Designing a nanobody against a Frankiaceae plasmid stabilization protein

A tyrosine sits between two glycines in a loop of our target, a plasmid stabilization system protein from Frankiaceae. Around it lie strands with both hydrophobic and charged side chains. Every structure and outcome here comes from a predictive model, and no binding has been measured.

The target, possibly one domain of the full protein: MARYTIRWVTYAEQQRDTLPSESRHDLEALLNRLINDPRRQGTYDKRTELWRTVFGYGLLTYSIEDRWVTITVLRATWIG

The starting nanobody: QVQLVEYGGGSVQAGGYLRLSCVASGSVSSIEVAGWYRQAPGKERELVASILSSGKTRYADSVKGRFTISRDNAKNTVYLQMNSLKPEDTAVYYCAAIILTDVIELYWGQGTQVTVSS

In silico complex, binder last:
């Protein structure tokens, strides 16, 4: 089974750094699932060609690059 | 297309109560997360309360014991019961939700004014 590497764009890193401690736990649990099977964790949006999934009270937006076995996180929005 | 519409705002005297409704219309499969936010003049928008599809809830300290968030999945509606209202609760109240249709996305309502006079 492929294990993906997580890469964070600058905007998403900044969003991650402002998350409450509780949301960081939910995010870490999601990231552990993403590295094993990113397509089963989220829903693909053909309009943006990006994936989205929920982590607790947040929404993660990411892309998948199979050639480099890489998941790039573009946004981590929190509404909790 | 999904739209969120808030109902139930208005003016009330301190110590009073109001119930806000947030109705999601369109091809909603499920509401994964919903919340109420408020923004008073000159202040930043703040979380008031939120609720997961499981029913788990979360409240700002300033409203704990006074406000109750709930949901009716059959009506795709989220409620905020606001009791023991204070002048400092005066704000525009916004509904937000992460909603699954054929994709999952974040939606915001247009807001409803709540005014609490002393």
């Amino acid at each position: 089974m492929a294990r993906y590497t997580i890469r964070w764009v600058t905007y998403a890193e900044q969003q991650r750094d402002t998350l409450p401690s509780e949301s960081r736990h939910d995010l870490e649990a999601l990231l552990n699932r993403l590295i094993n099977d990113p397509r089963r964790q989220g829903t693909y949006d053909k309009r943006t060609e990006l994936w989205r999934t929920v982590f607790g009270y947040g929404l993660l937006t990411y892309s998948i690059e199979d050639r480099w076995v890489t998941i790039t996180v573009l946004r981590a929005t929190w509404i909790g | 297309q999904v739209q969120l519409v808030e109902y139930g705002g208005g003016s009330v005297q301190a110590g009073g109560y109001l119930r806000l409704s947030c109705v999601a219309s369109g091809s909603v499969s499920s509401i994964e997360v919903a919340g109420w936010y408020r923004q008073a003049p000159g202040k930043e928008r703040e979380l008031v309360a939120s609720i997961l599809s499981s029913g788990k809830t979360r409240y700002a300290d300033s409203v704990k014991g006074r406000f109750t968030i709930s949901r009716d999945n059959a009506k795709n509606t989220v409620y905020l019961q606001m009791n023991s209202l204070k002048p400092e609760d005066t704000a525009v109240y916004y509904c937000a939700a992460i909603i699954l249709t054929d994709v999952i996305e974040l939606y915001w309502g247009q807001g409803t004014q709540v005014t609490v006079s002393s």

Numbering runs sequentially along each chain, without an antibody scheme. That tyrosine is target Y57, and the binder meets it with V33, S50, L52 and R58, while its CDR3 loop lies across the target's strands. Each design is compared with the parent, the best design so far.

1. What happens when V33W puts a large ring into CDR1? The calculation disfavors it. Binder V33 rests against target Y57 and I79, whereas the tryptophan design cannot be placed reliably on the target. The space between those residues is probably too small for an indole.

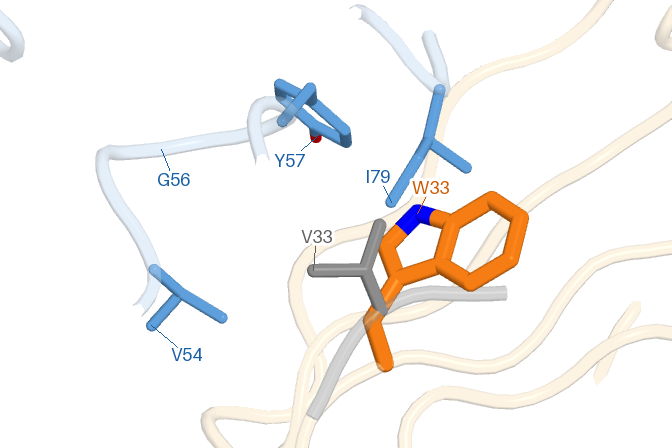
Binder substitution V33W near target Y57 and I79, with the old side chain gray, the new one orange and target residues blue. The close-ups each come from a single predicted structure, whose polar contacts are dashed; some don't hold up in repeat predictions, and the text doesn't count them.

2. How do L52V and R58W, in and beside CDR2, fare with I98V in CDR3? Together they are disfavored. Binder positions 52 and 58 still touch target Y57, but tryptophan cannot keep arginine's salt bridge to target E22. Binder V98 trades target G58 for I79, and contacts with target V54 disappear. The lost charge pair is one plausible cost among several.

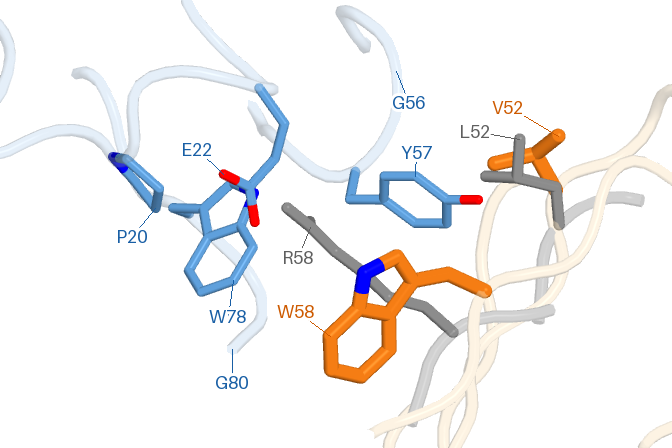
R58W and L52V near target E22 and Y57.

3. Does it matter if I104L moves a side-chain branch in CDR3? It does, and the calculation favors the change. Leucine keeps isoleucine's contacts with target R52, V54 and L59, adds T53, and makes a backbone hydrogen bond with R52. Branching farther from the main chain may let the residue settle closer to the strand. This design becomes the parent.

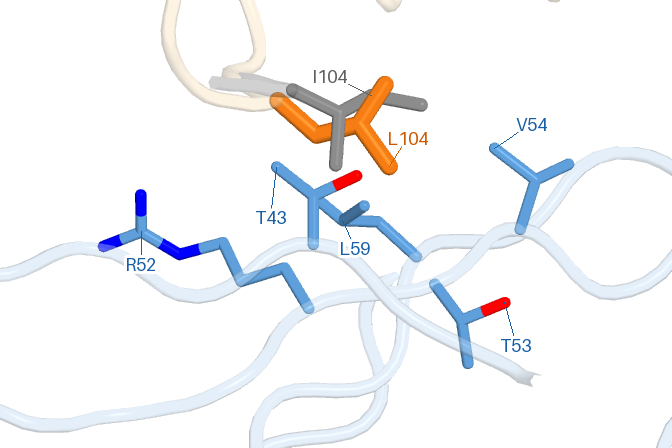
I104L with target R52, T53, V54 and L59.

4. And the same exchange elsewhere in CDR3, I98L? This design is disfavored. In the parent, binder I98 touches target G58, L59 and I79. Leucine loses G58, and the salt bridge from binder D102 to target R47 also goes. Isoleucine's branch near the backbone seems to suit the surface over the glycine.

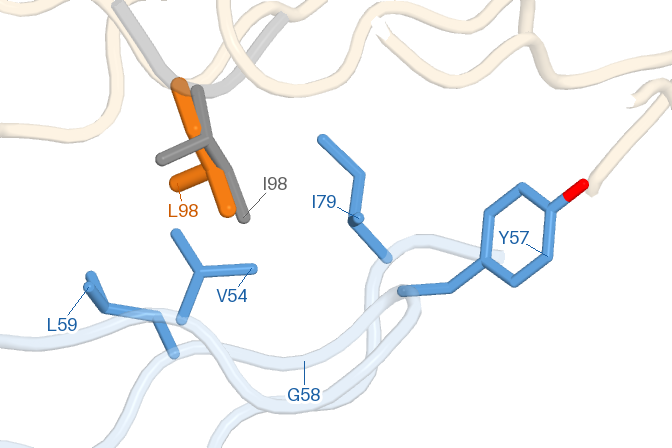
I98L beside target G58, L59 and I79.

5. What does S50W do at the edge of CDR2? The calculation strongly disfavors it. Serine touches only target Y57, while tryptophan also reaches I79 and G80 and hydrogen-bonds to the I79 backbone. However, binder K56 loses a backbone hydrogen bond with target Y57, and binder I98 leaves target G58. The ring may win its contacts by displacing its neighbors.

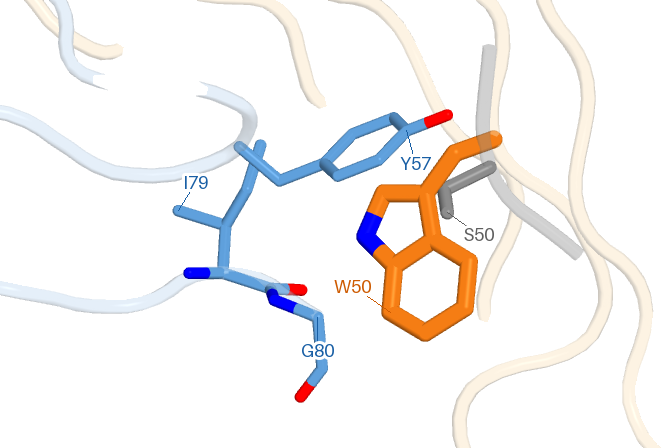
S50W with target Y57, I79 and G80.

6. How is a charge received late in CDR3, with L106E? It is disfavored by the calculation. Binder L106 lies against target I79, but glutamate only grazes L59 and T77. A carboxylate is a poor partner for this largely nonpolar patch, which likely explains the result.

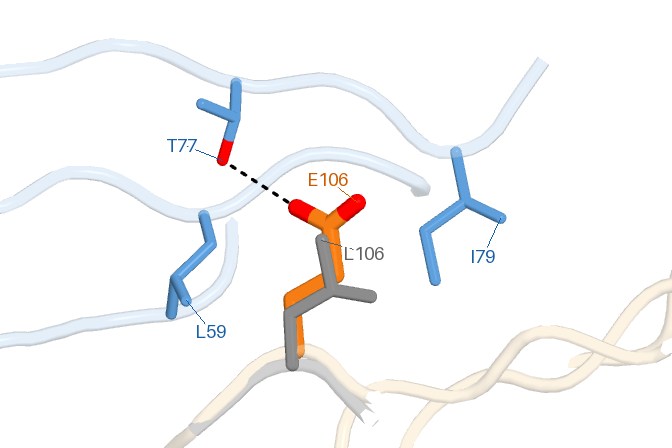
L106E near target L59, T77 and I79.

7. What follows from K56R in CDR2 with L104P and E105P in CDR3? The set is heavily disfavored, and the model finds no dependable arrangement. In the parent, binder L104 has its backbone hydrogen bond with target R52, and binder E105 forms a salt bridge to that arginine. Prolines lack the backbone NH and restrict the loop, so they are the likelier culprits, though neither is tested alone.

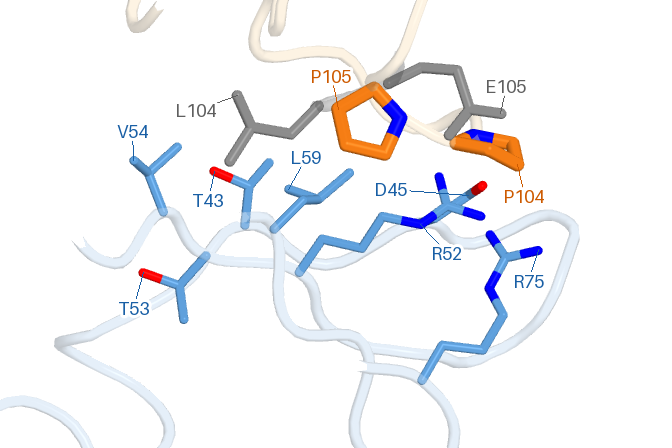
L104P and E105P laid onto the parent's pose, near target R52, V54 and L59.

8. Where does L52W in CDR2, with L100H and L104E in CDR3, leave us? With a design the calculation strongly disfavors and cannot position with confidence. Binder L100 only brushes target T43 in the parent, so it has little contact to lose. Glutamate where leucine covered target V54 and L59 could be costly, as could tryptophan crowding target Y57.

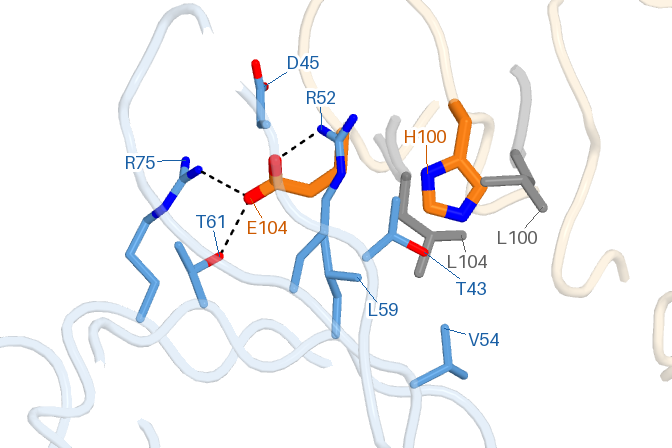
L104E and L100H near target T43, R52, V54 and L59.

9. What if S50D and L52T make CDR2 more polar? The pair is sharply disfavored, and the binder's placement becomes uncertain. Both original side chains lean on target Y57. Aspartate would bring a charge against the ring and threonine would offer less nonpolar surface, so either could spoil the fit.

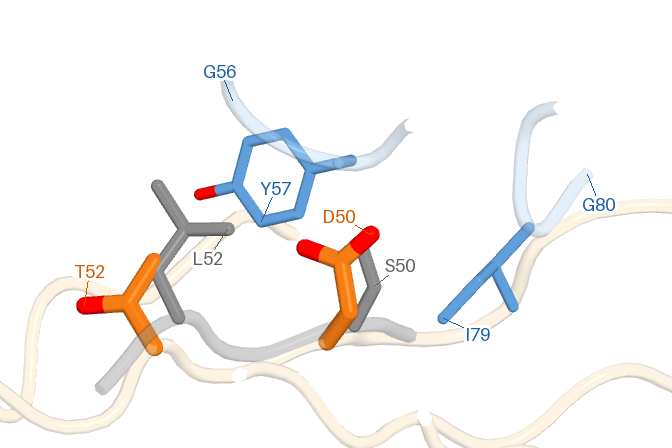
S50D and L52T beside target Y57 and I79.

10. How does V33I in CDR1 combine with V103S and L104P in CDR3? The calculation disfavors this by a wide margin. Binder I33 keeps target Y57 and I79 and adds G58, while position 103 shifts from target D45 to T43. Proline still touches target V54 and L59 but loses T53 and R52, hydrogen bond included. That separation from the strand may be the main cost.

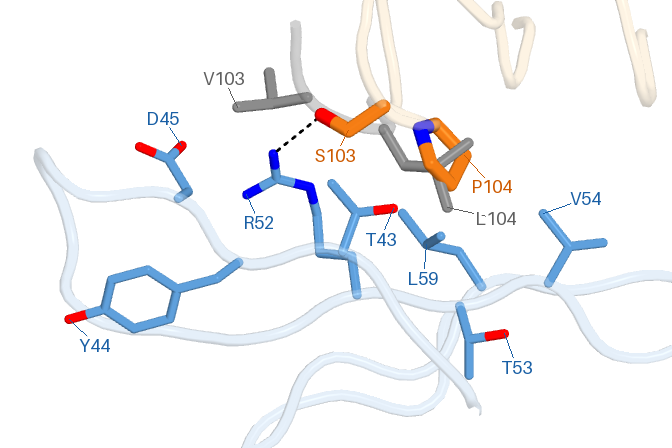
L104P and V103S near target T43, D45, R52, V54 and L59.

11. What about E32K and V33I in CDR1, together with L104I? This combination is disfavored. Binder K32 only skims target V54, which glutamate rested on, and binder I33 now reaches it. Isoleucine at 104 touches target T43 in place of all of leucine's partners. This fits the earlier preference for leucine, although the CDR1 substitutions may contribute.

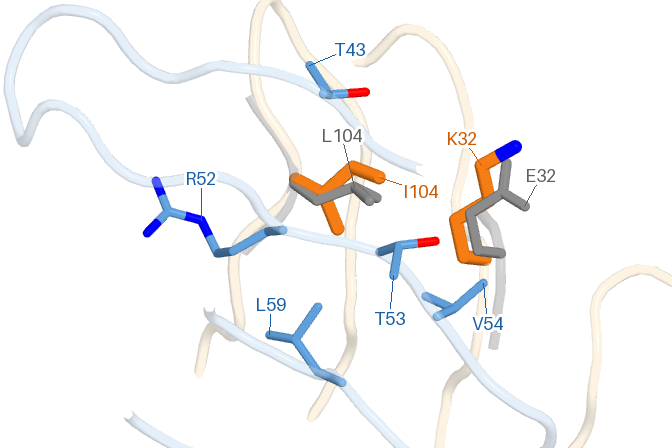
L104I and E32K near target T43, R52, V54 and L59.

12. What comes of V103I and E105Y, on either side of binder L104? The calculation favors them. Position 103 stays against target D45, and tyrosine lies against target R52 where glutamate made a salt bridge. The pairing of binder D102 with target R47 is lost too. An aromatic ring can pack well on arginine, and removing a negative charge near D45 may help, but neither substitution is isolated. Both pass into the new parent.

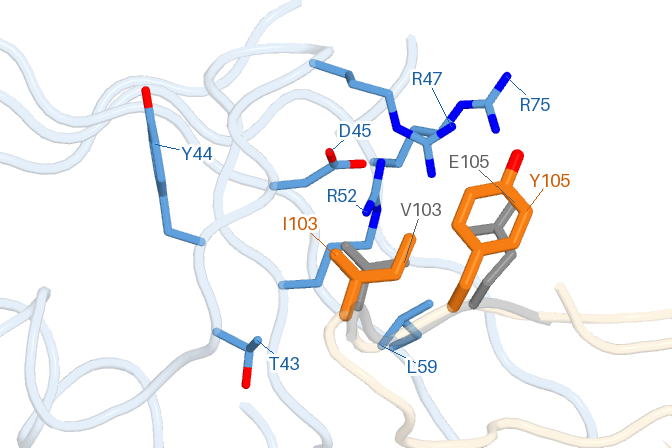
V103I and E105Y with target D45, R47 and R52.

13. Suppose we combine E32K with two returns to starting residues, L104I and Y105E? The result is disfavored. Binder K32 holds its contact with target V54, and E105 regains the salt bridge to target R52. Isoleucine keeps the backbone hydrogen bond but packs on target T43 in place of R52, T53, V54 and L59. The restored salt bridge apparently cannot offset the lost packing.

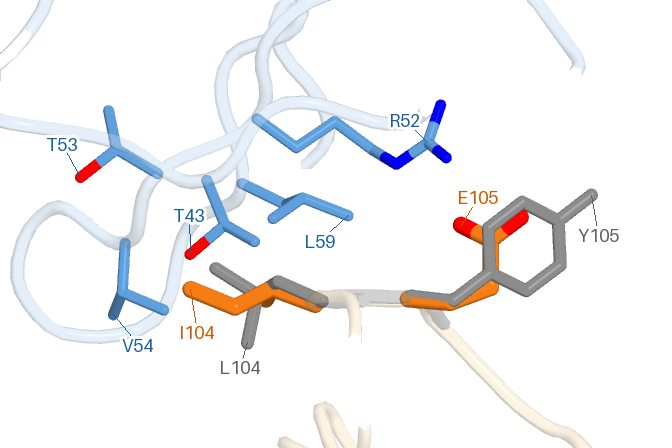
L104I and Y105E near target T43, R52 and V54.

14. How does an aromatic ring do in this CDR3 position, with L104F? The calculation is about indifferent. Phenylalanine retains target R52, T53 and V54, exchanges L59 for T43, and moves the backbone hydrogen bond from R52 to T43. Gains and losses seem to balance, and the parent keeps its leucine.

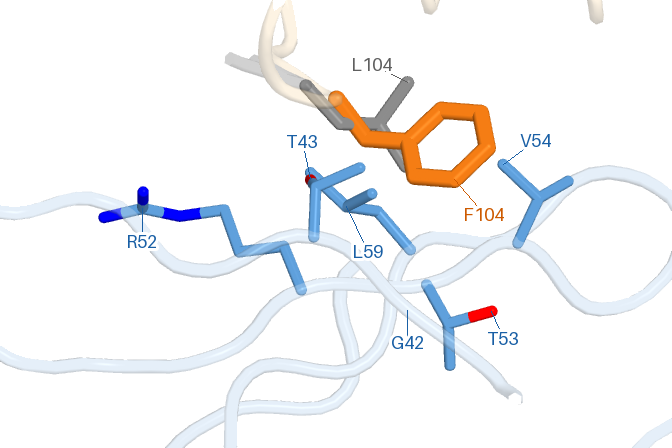
L104F with target T43, R52, T53 and V54.

15. What do E32K in CDR1, K56R in CDR2 and L106F in CDR3 do together? They are favored by the calculation. Binder position 32 still touches target V54, and arginine keeps the salt bridge that K56 makes to target E22 in this parent. Phenylalanine extends leucine's contact with target I79 to T77 and W78. Meanwhile binder I98 leaves I79, and binder Y37 loses its hydrogen bond to that residue's backbone. The wider hydrophobic cover is a plausible source of the gain, but the credit is shared, and all three carry forward.

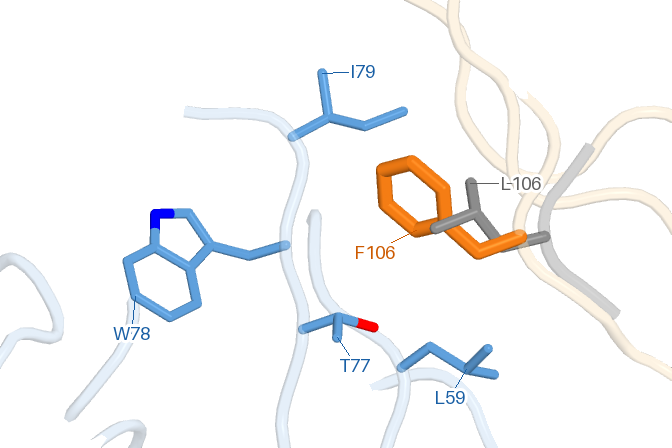
L106F with target T77, W78 and I79.

16. How do the polar substitutions I103S and L104D fare in CDR3? The calculation strongly disfavors them. Serine leaves target D45 and finds no lasting partner. Aspartate hardly reaches target R52, despite their opposite charges, and loses leucine's other contacts. Binder Y105 also lets go of target R52, and binder F106 of target W78. New contacts from binder I98, L100 and T101 suggest that the loop rearranges without making up the loss.

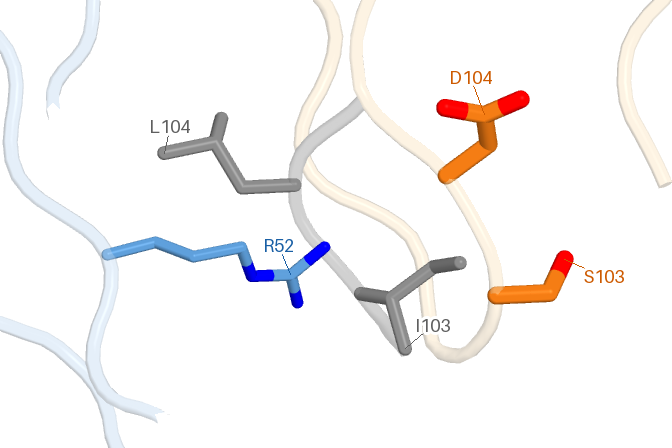
L104D and I103S near target R52, with the parent laid onto the new pose.

The best design overall is design 15, carrying E32K, K56R, V103I, I104L, E105Y and L106F. The calculation favors it greatly over the start and is confident in its interface.

Its sequence: QVQLVEYGGGSVQAGGYLRLSCVASGSVSSIKVAGWYRQAPGKERELVASILSSGRTRYADSVKGRFTISRDNAKNTVYLQMNSLKPEDTAVYYCAAIILTDILYFYWGQGTQVTVSS

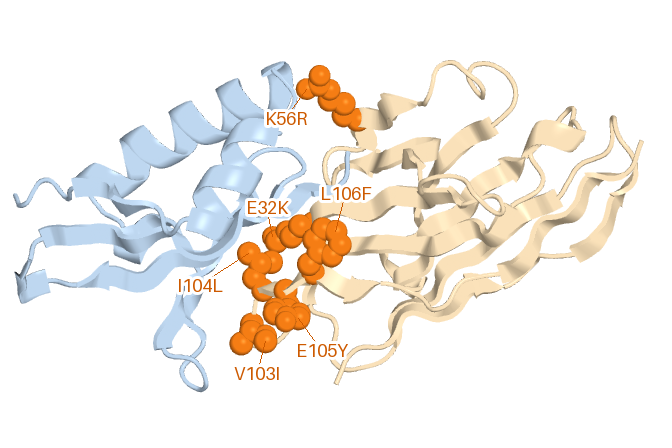
The final complex, with the target pale blue, the binder pale orange and side chains that differ from the start as orange spheres.

So what does this target want? The predictions favor a sizable hydrophobic residue at binder position 104, leucine or about equally phenylalanine, lying across target R52, T53 and V54. They favor I98 over target G58 and L59, and nonpolar cover for target I79 from position 106. Binder I103, Y105 and F106 all belong to favored combinations, though their separate contributions are unknown.

Around target Y57, the predictions favor keeping the compact V33 and S50 with nonpolar L52. Charge pairs sit at the edges of the final model, where binder R56 and R58 meet target E22 and binder D102 again meets target R47.

They disfavor tryptophan at binder positions 33 and 50, glutamate at 106, and every tested combination with proline or an acid at 104. On this surface, a close hydrophobic fit appears to matter more than added bulk or a salt bridge to target R52.